Side-chain swaps in a nanobody designed against a BlaI/MecI/CopY family regulator

The starting design is a 113-residue nanobody (VHH) that sits against a BlaI/MecI/CopY family transcriptional regulator from the PVC group of bacteria, touching it with all three CDR loops and part of the framework. All structures and binding outcomes here come from computation, not experiment.

Target: MDRCEPDKLSRRERQIMDLLFENKELSALDVQERMEDAPGYSAVRTMLRLLEEKGHVTHRTSGRKYLYTPVQSRRSASRGAMRRLLNTFFDNSAEQAIASLLDISSGKLNPEEYGRLSALIEKAKRR

Starting design: QVQLQESGGGLVQPGGSLRLSCAASGTGSGLYNMGWYRQAPGKERELVASIDDDGETKYAESVEGRFTISRDNVKNTLYLQMNSLKPEDTAMYYCRDYVYYSWGQGTQVTVSS

The two are predicted to dock like this:
Amino acid sequence: MDRCEPDKLSRRERQIMDLLFENKELSALDVQERMEDAPGYSAVRTMLRLLEEKGHVTHRTSGRKYLYTPVQSRRSASRGAMRRLLNTFFDNSAEQAIASLLDISSGKLNPEEYGRLSALIEKAKRR
Amino acid sequence: QVQLQESGGGLVQPGGSLRLSCAASGTGSGLYNMGWYRQAPGKERELVASIDDDGETKYAESVEGRFTISRDNVKNTLYLQMNSLKPEDTAMYYCRDYVYYSWGQGTQVTVSS
């Protein structure tokens, strides 16, 4: 079976992942009730099964229903996304990534924000 | 890209133990968010255990208390210690990297007399 990259989620699958990150655990009915322009229940169940096959969600049994959760916490997923960004665009260089962020933010940071950023850099140097 | 290679599978009697290894290599190959999955014949692949970059672990209900996930970032190797093995644990076991979404090729575990 072709294991497509997890980043190639459909728009509906992304909606489901967002709901799961916001609510930690949801049944398929909970997901359906929270989706905008929700598809039918069978379609929601199929999308949850596909997300699990792709490794994005897992479930546990609670009574007669499954409760679905993301495999990664939101924190863990965001750190992974940052590592991918560094690898893909910045040669795993934090310096290059930070330089790019500062270029994008030029003129948008106030002195207190610059001060906090400098403090973060100084803290990192002492480790 | 990260390349993953599992090893340590084999035939074991019920009640026995095995330790699976997953060696990571390639550009950006540090071990961060990782997991073990398994797939038995005729069944869908399921999460067995995961570990994040802070060391927090998660286990499937069916293996909790019997399996232990760990990693060694010096050797770039992920481990799954499997104790008190049951025939139901028979499956192809796969290593997964959640940062780069890589899968290993799998190692077979067979629990049988």

Numbering runs sequentially along each chain and follows no antibody scheme. CDR3 lies along an arginine-rich target helix, near Arg83 and Arg84, while the acidic side chains of CDR2 meet Arg75, Arg79 and Arg83. The framework covers the target's Gly55, Thr58 and Val71. Every swap is in the binder, and each mutant is built from and compared with the best so far, called the working design.

Mutant 1. Arg96Lys and Tyr101Phe alter CDR3, where Arg96 hydrogen-bonds to the backbone of target Lys54, and Tyr101 rests on target Asp7 and Arg84, hydrogen-bonding to the latter. The pair probably makes no real difference to predicted binding and is not kept. Lys96 preserves the backbone bond, while Phe101 lies against target His56 and Arg84 without a hydrogen bond. Both swaps conserve the general chemistry, which may explain the tie.

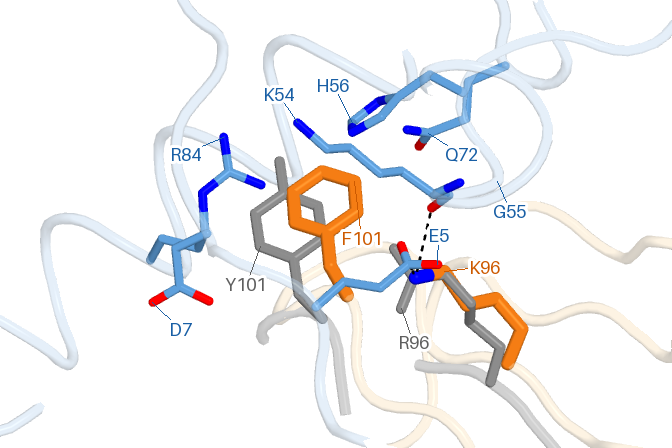
Tyr101Phe and Arg96Lys near target Asp7, Lys54, His56 and Arg84, with old side chains gray, new ones orange and target residues blue. Here and below, any dashes link polar atoms that lie close in one sampled model; only those that persist from model to model count as bonds in the text.

Mutant 2. Val99Tyr and Tyr101Gln replace a valine lying against target Gly80 and Arg83, its backbone bonded to Arg84, and the ring beside Asp7 and Arg84. Given these swaps, the binder is predicted to bind far worse. No reliable pose emerges. Tyrosine may be too large for the space over Gly80, or the ring at 101 may be missed.

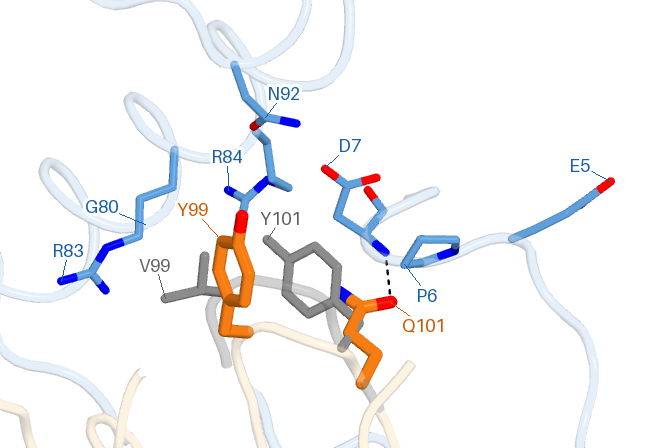
Tyr101Gln and Val99Tyr near target Asp7, Gly80, Arg83 and Arg84.

Mutant 3. Asn33Leu, Asp53Glu, Val99Ile and Tyr101Gly come together. Asn33 in CDR1 hydrogen-bonds to target Ser76, Asp53 in CDR2 forms salt bridges with Arg79 and Arg83, and the other two flank Arg84. Swap these in and the binder ends up much weaker in the prediction. It cannot be placed with confidence. Losing both a polar anchor and a ring is a plausible cause, though no swap is isolated.

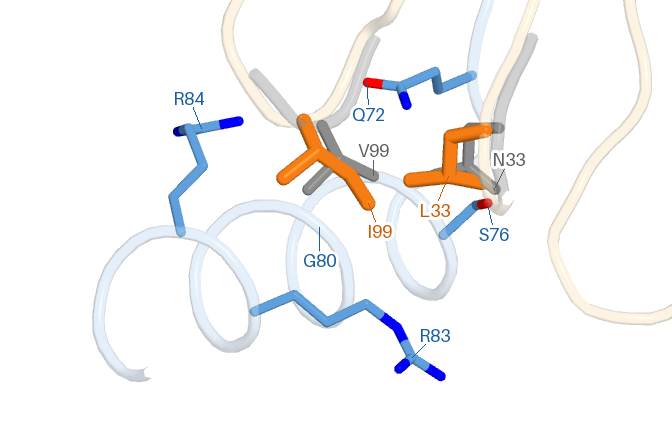
Val99Ile and Asn33Leu near target Ser76, Gly80, Arg83 and Arg84.

Mutant 4. Asn33His and Tyr98Gln change the asparagine bonded to target Ser76 and a CDR3 ring resting on Val71 and Gln72. Together they improve predicted binding, and this becomes the working design. Both new side chains lie against target Gln72, with His33 hydrogen-bonding to it. Binder Arg45 gains a salt bridge to target Glu53 and binder Arg96 bonds to the Gly55 backbone, although binder Lys58 loses its bond to Val71. A slimmer residue at 98 may let the binder settle differently.

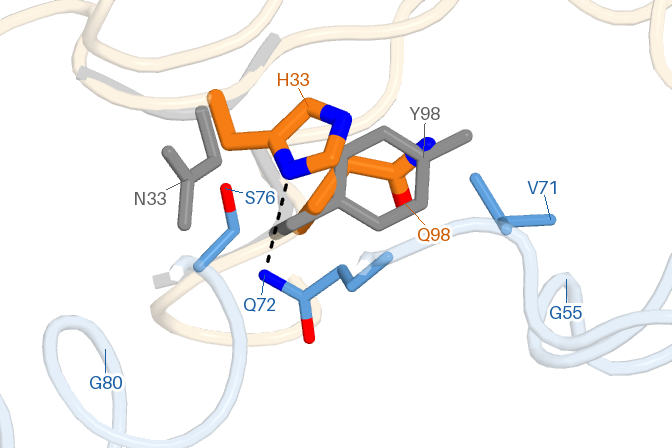
Tyr98Gln and Asn33His near target Val71, Gln72 and Ser76.

Mutant 5. His33Asn and Gln98Tyr reverse the swaps beside target Gln72, while Val99Thr and Tyr101Pro replace the valine over Gly80 and the ring against Asp7, His56 and Arg84. With these, the binder is expected to bind worse. Thr99 keeps valine's contacts, but Pro101 makes no lasting contact and Asn33 only grazes the target. The new bonds from binder Arg45 and Arg96 also disappear, so the cost may be spread over several sites.

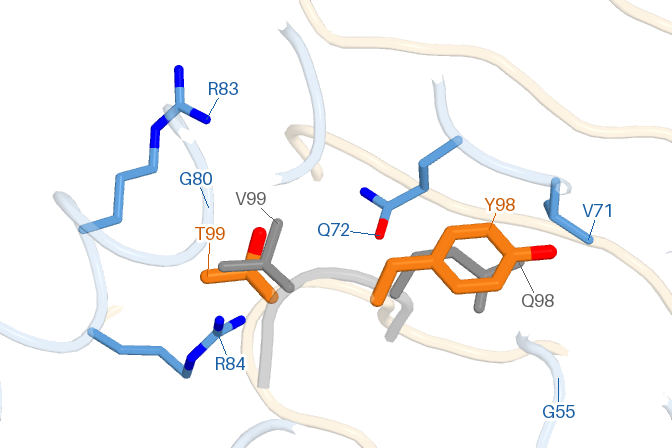
Gln98Tyr and Val99Thr near target Val71, Gln72, Gly80 and Arg83.

Mutant 6. Gly28Pro and Asp53Ser replace a CDR1 glycine that brushes target Asn87 and the aspartate paired with Arg79. The binder ends up far weaker by prediction, with no dependable pose. Serine cannot form the salt bridge and proline restricts the loop backbone, so either could be responsible.

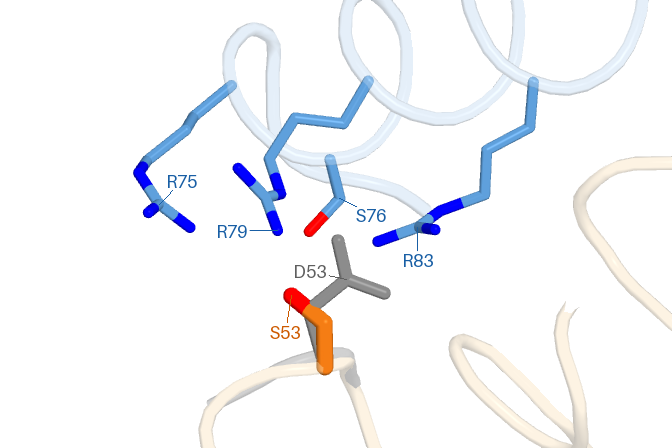
Asp53Ser, laid onto the working design's pose, near target Arg75, Arg79 and Arg83.

Mutant 7. His33Met and Tyr100Leu remove the histidine bonded to target Gln72 and a CDR3 ring lying on Arg83, Arg84 and Asn87. They are predicted to impair binding severely. The model finds no convincing arrangement. Methionine hydrogen-bonds poorly, and leucine lacks the flat face that suits arginine side chains, so both may contribute.

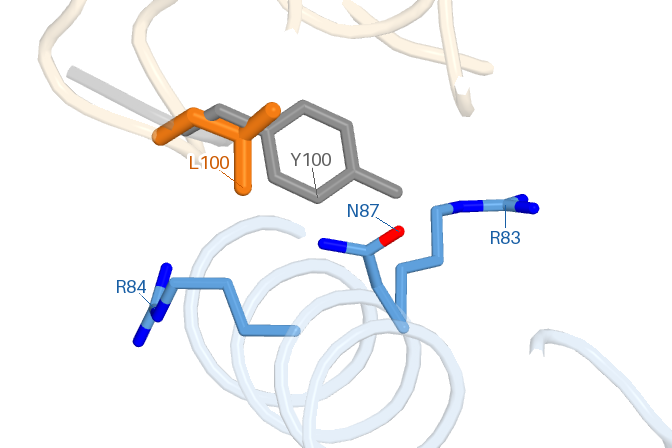
Tyr100Leu, laid onto the working design's pose, near target Arg83, Arg84 and Asn87.

Mutant 8. His33Asn and Tyr101Phe alter the contact with target Gln72 and the ring that touches Asp7 and His56 and bonds to Arg84. Given both, the binder is predicted to bind better, and they are carried forward. Asn33 bonds to the backbone of target Ser76, binder Asp52 also bonds to Ser76, and Phe101 keeps the ring's packing. The hydroxyl at 101 thus appears dispensable. Since Tyr101Phe brings no gain in mutant 1, the benefit may depend on its neighbours.

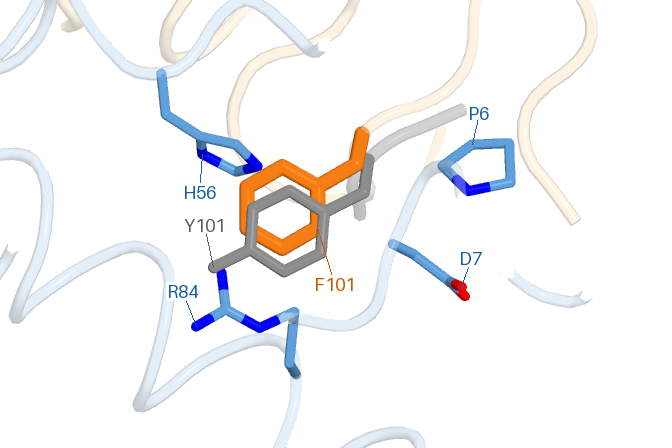
Tyr101Phe near target Pro6, Asp7, His56 and Arg84.

Mutant 9. Thr27Leu and Tyr100Trp change a CDR1 residue that skims target Asn87 and Asn92 and the ring on Arg84 and Asn87. The binder ends up with predicted binding much like the working design's, which stays. Leu27 has no steady partner, while Trp100 covers the same residues as tyrosine. Binder Glu61 and Phe101 pick up contacts without evident benefit. Position 100 seems to accept a larger ring.

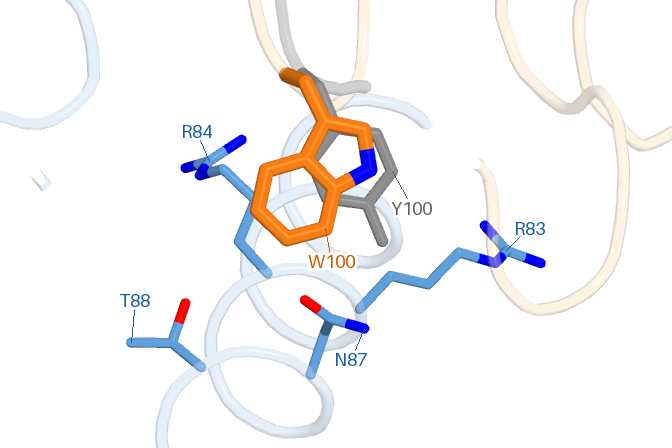
Tyr100Trp near target Arg83, Arg84 and Asn87.

Mutant 10. Val99Tyr and Tyr100Arg replace the neighbours covering target Gly80, Arg83, Arg84 and Asn87. They greatly impair computed binding, and no trustworthy pose remains. As in mutant 2, Tyr99 may crowd the helix, while Arg100 would bring positive charge to an already positive surface.

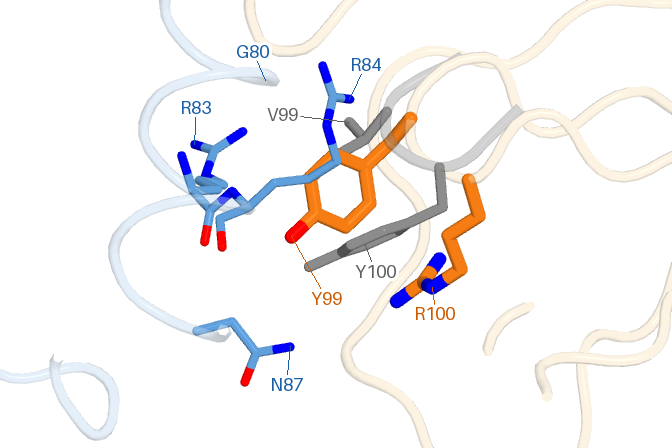
Val99Tyr and Tyr100Arg near target Gly80, Arg83, Arg84 and Asn87.

Mutant 11. Asp54Gln and Phe101Asp affect the CDR2 salt bridge to target Arg75 and the ring against Asp7, His56 and Arg84. With them, the binder is expected to bind far worse. Its placement becomes uncertain. Glutamine gives up the charge pairing, and Asp101 would lose the ring's packing and might be repelled by target Asp7.

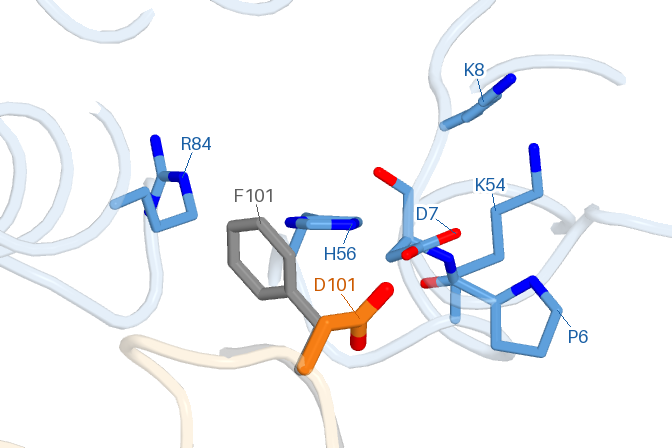
Phe101Asp, laid onto the working design's pose, near target Asp7, His56 and Arg84.

Mutant 12. Gln98His and Val99Gln change the residues against target Gln72 and against Gly80 and Arg83. The binder ends up weaker in the model. Both new residues keep those contacts, but binder Asn33 and Asp52 lose their bonds to target Ser76, and binder Arg45 loses its bond to the Glu53 backbone. The larger side chains may nudge the binder out of register.

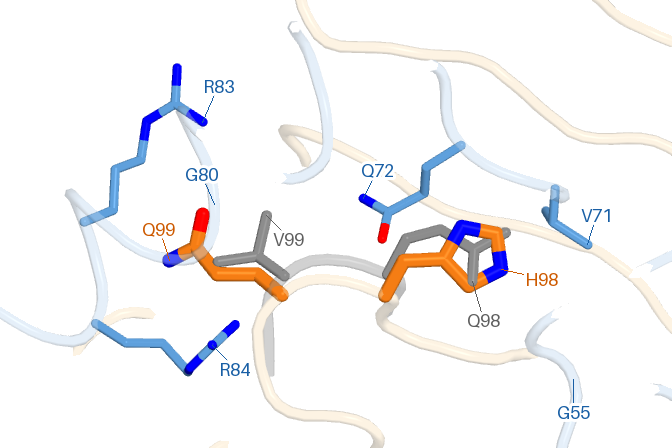
Val99Gln and Gln98His near target Gln72, Gly80 and Arg83.

Mutant 13. Asp54Arg and Phe101Pro again replace the partner of target Arg75 and the ring beside His56 and Arg84. They sharply impair modelled binding, leaving no credible pose. Mutant 5 holds a pose despite Pro101, so repulsion between Arg54 and target Arg75 is a likely contributor.

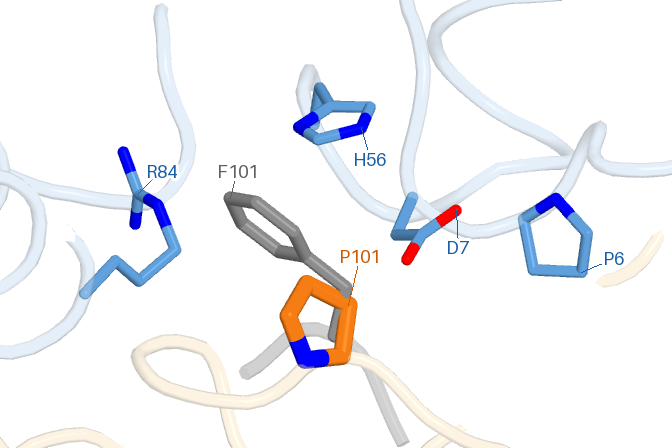
Phe101Pro, laid onto the working design's pose, near target Asp7, His56 and Arg84.

Mutant 14. Asp54Glu, Arg96Gly, Tyr100Glu and Phe101Val alter the partner of target Arg75, the arginine bonded to the Lys54 and Gly55 backbone, and both rings around Arg84. So changed, the binder is predicted to bind far worse. No pose is well supported. Glu54 conserves charge, so stripping CDR3 of its arginine and rings is the likelier cause.

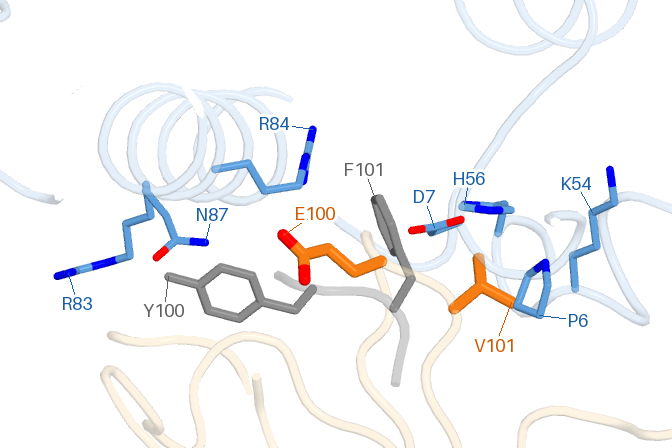
Tyr100Glu and Phe101Val near target Asp7, His56, Arg84 and Asn87.

Mutant 15. Tyr32Asn, Asp54Glu, Gln98Leu and Tyr100Phe change, respectively, a CDR1 ring bonded to target Arg83, the partner of Arg75, the residue on Gln72, and the ring on Arg84 and Asn87. The binder ends up a stronger predicted binder and becomes the working design. Glu54 keeps the salt bridge and also reaches target Arg79. Leu98 lies on Gln72 and bonds to it through its backbone, and binder Asn33 bonds to Gln72 too. Phe100 retains the ring contacts, whereas Asn32 scarcely meets Arg83. A closer fit at Gln72 and Arg79 may outweigh that loss, but no single swap can be credited.

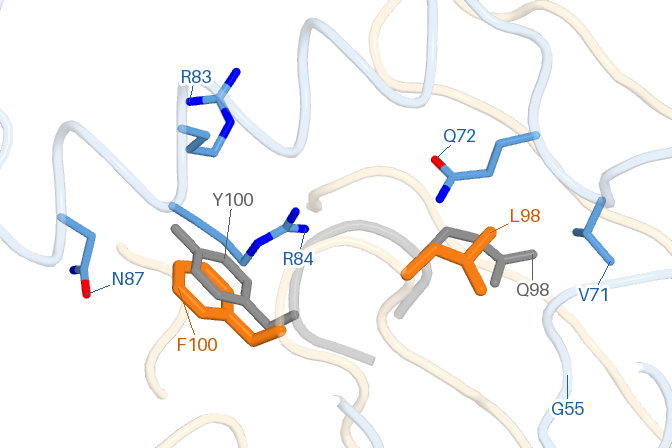
Tyr100Phe and Gln98Leu near target Gln72, Arg84 and Asn87.

Mutant 16. Gly28Ser and Lys58Met replace a glycine with no stable contact and a CDR2 lysine bonded to the backbone of target Pro70. They leave predicted binding about the same and are not kept. Ser28 also lacks a steady partner. Met58 rests on target Val71, and binder Ser50 bonds to that residue's backbone, perhaps offsetting the lost bond.

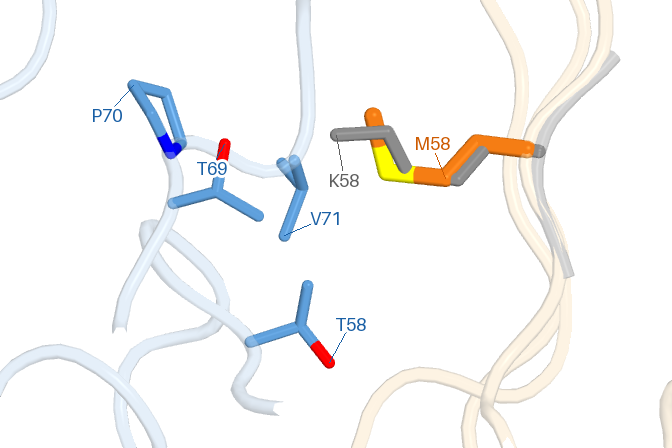
Lys58Met near target Thr58, Pro70 and Val71.

The best design overall is mutant 15, which differs from the start by Tyr32Asn, Asp54Glu, Tyr98Leu, Tyr100Phe and Tyr101Phe. It is predicted to bind far better than the starting design, with a confidently modelled interface.

Final design: QVQLQESGGGLVQPGGSLRLSCAASGTGSGLNNMGWYRQAPGKERELVASIDDEGETKYAESVEGRFTISRDNVKNTLYLQMNSLKPEDTAMYYCRDLVFFSWGQGTQVTVSS

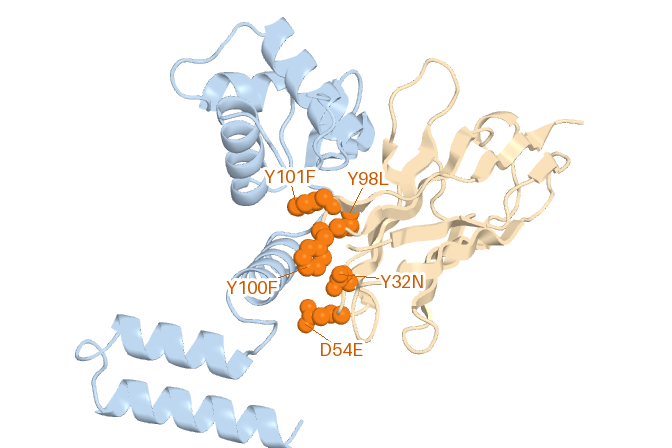
The whole final complex, with the target pale blue, the binder pale orange and side chains that differ from the start as orange spheres.

Against this target, the predictions favor aromatic rings at binder positions 100 and 101, around target Arg84, with no need for a hydroxyl on either. They favor compact valine at 99 over target Gly80, and leucine or glutamine at 98 beside Gln72. Acidic residues at 53 and 54 suit target Arg75, Arg79 and Arg83. Position 33 does best with a hydrogen-bonding side chain such as asparagine, facing Gln72 and Ser76, and position 96 with a long basic one that reaches the Lys54 backbone. Binder positions 27, 28 and 58 seem less critical. Although the swaps are never tested singly, the predictions argue against bulk at 99, loss of either ring, purely hydrophobic residues at 33, and removing negative charge or adding positive charge opposite the arginine-rich helix.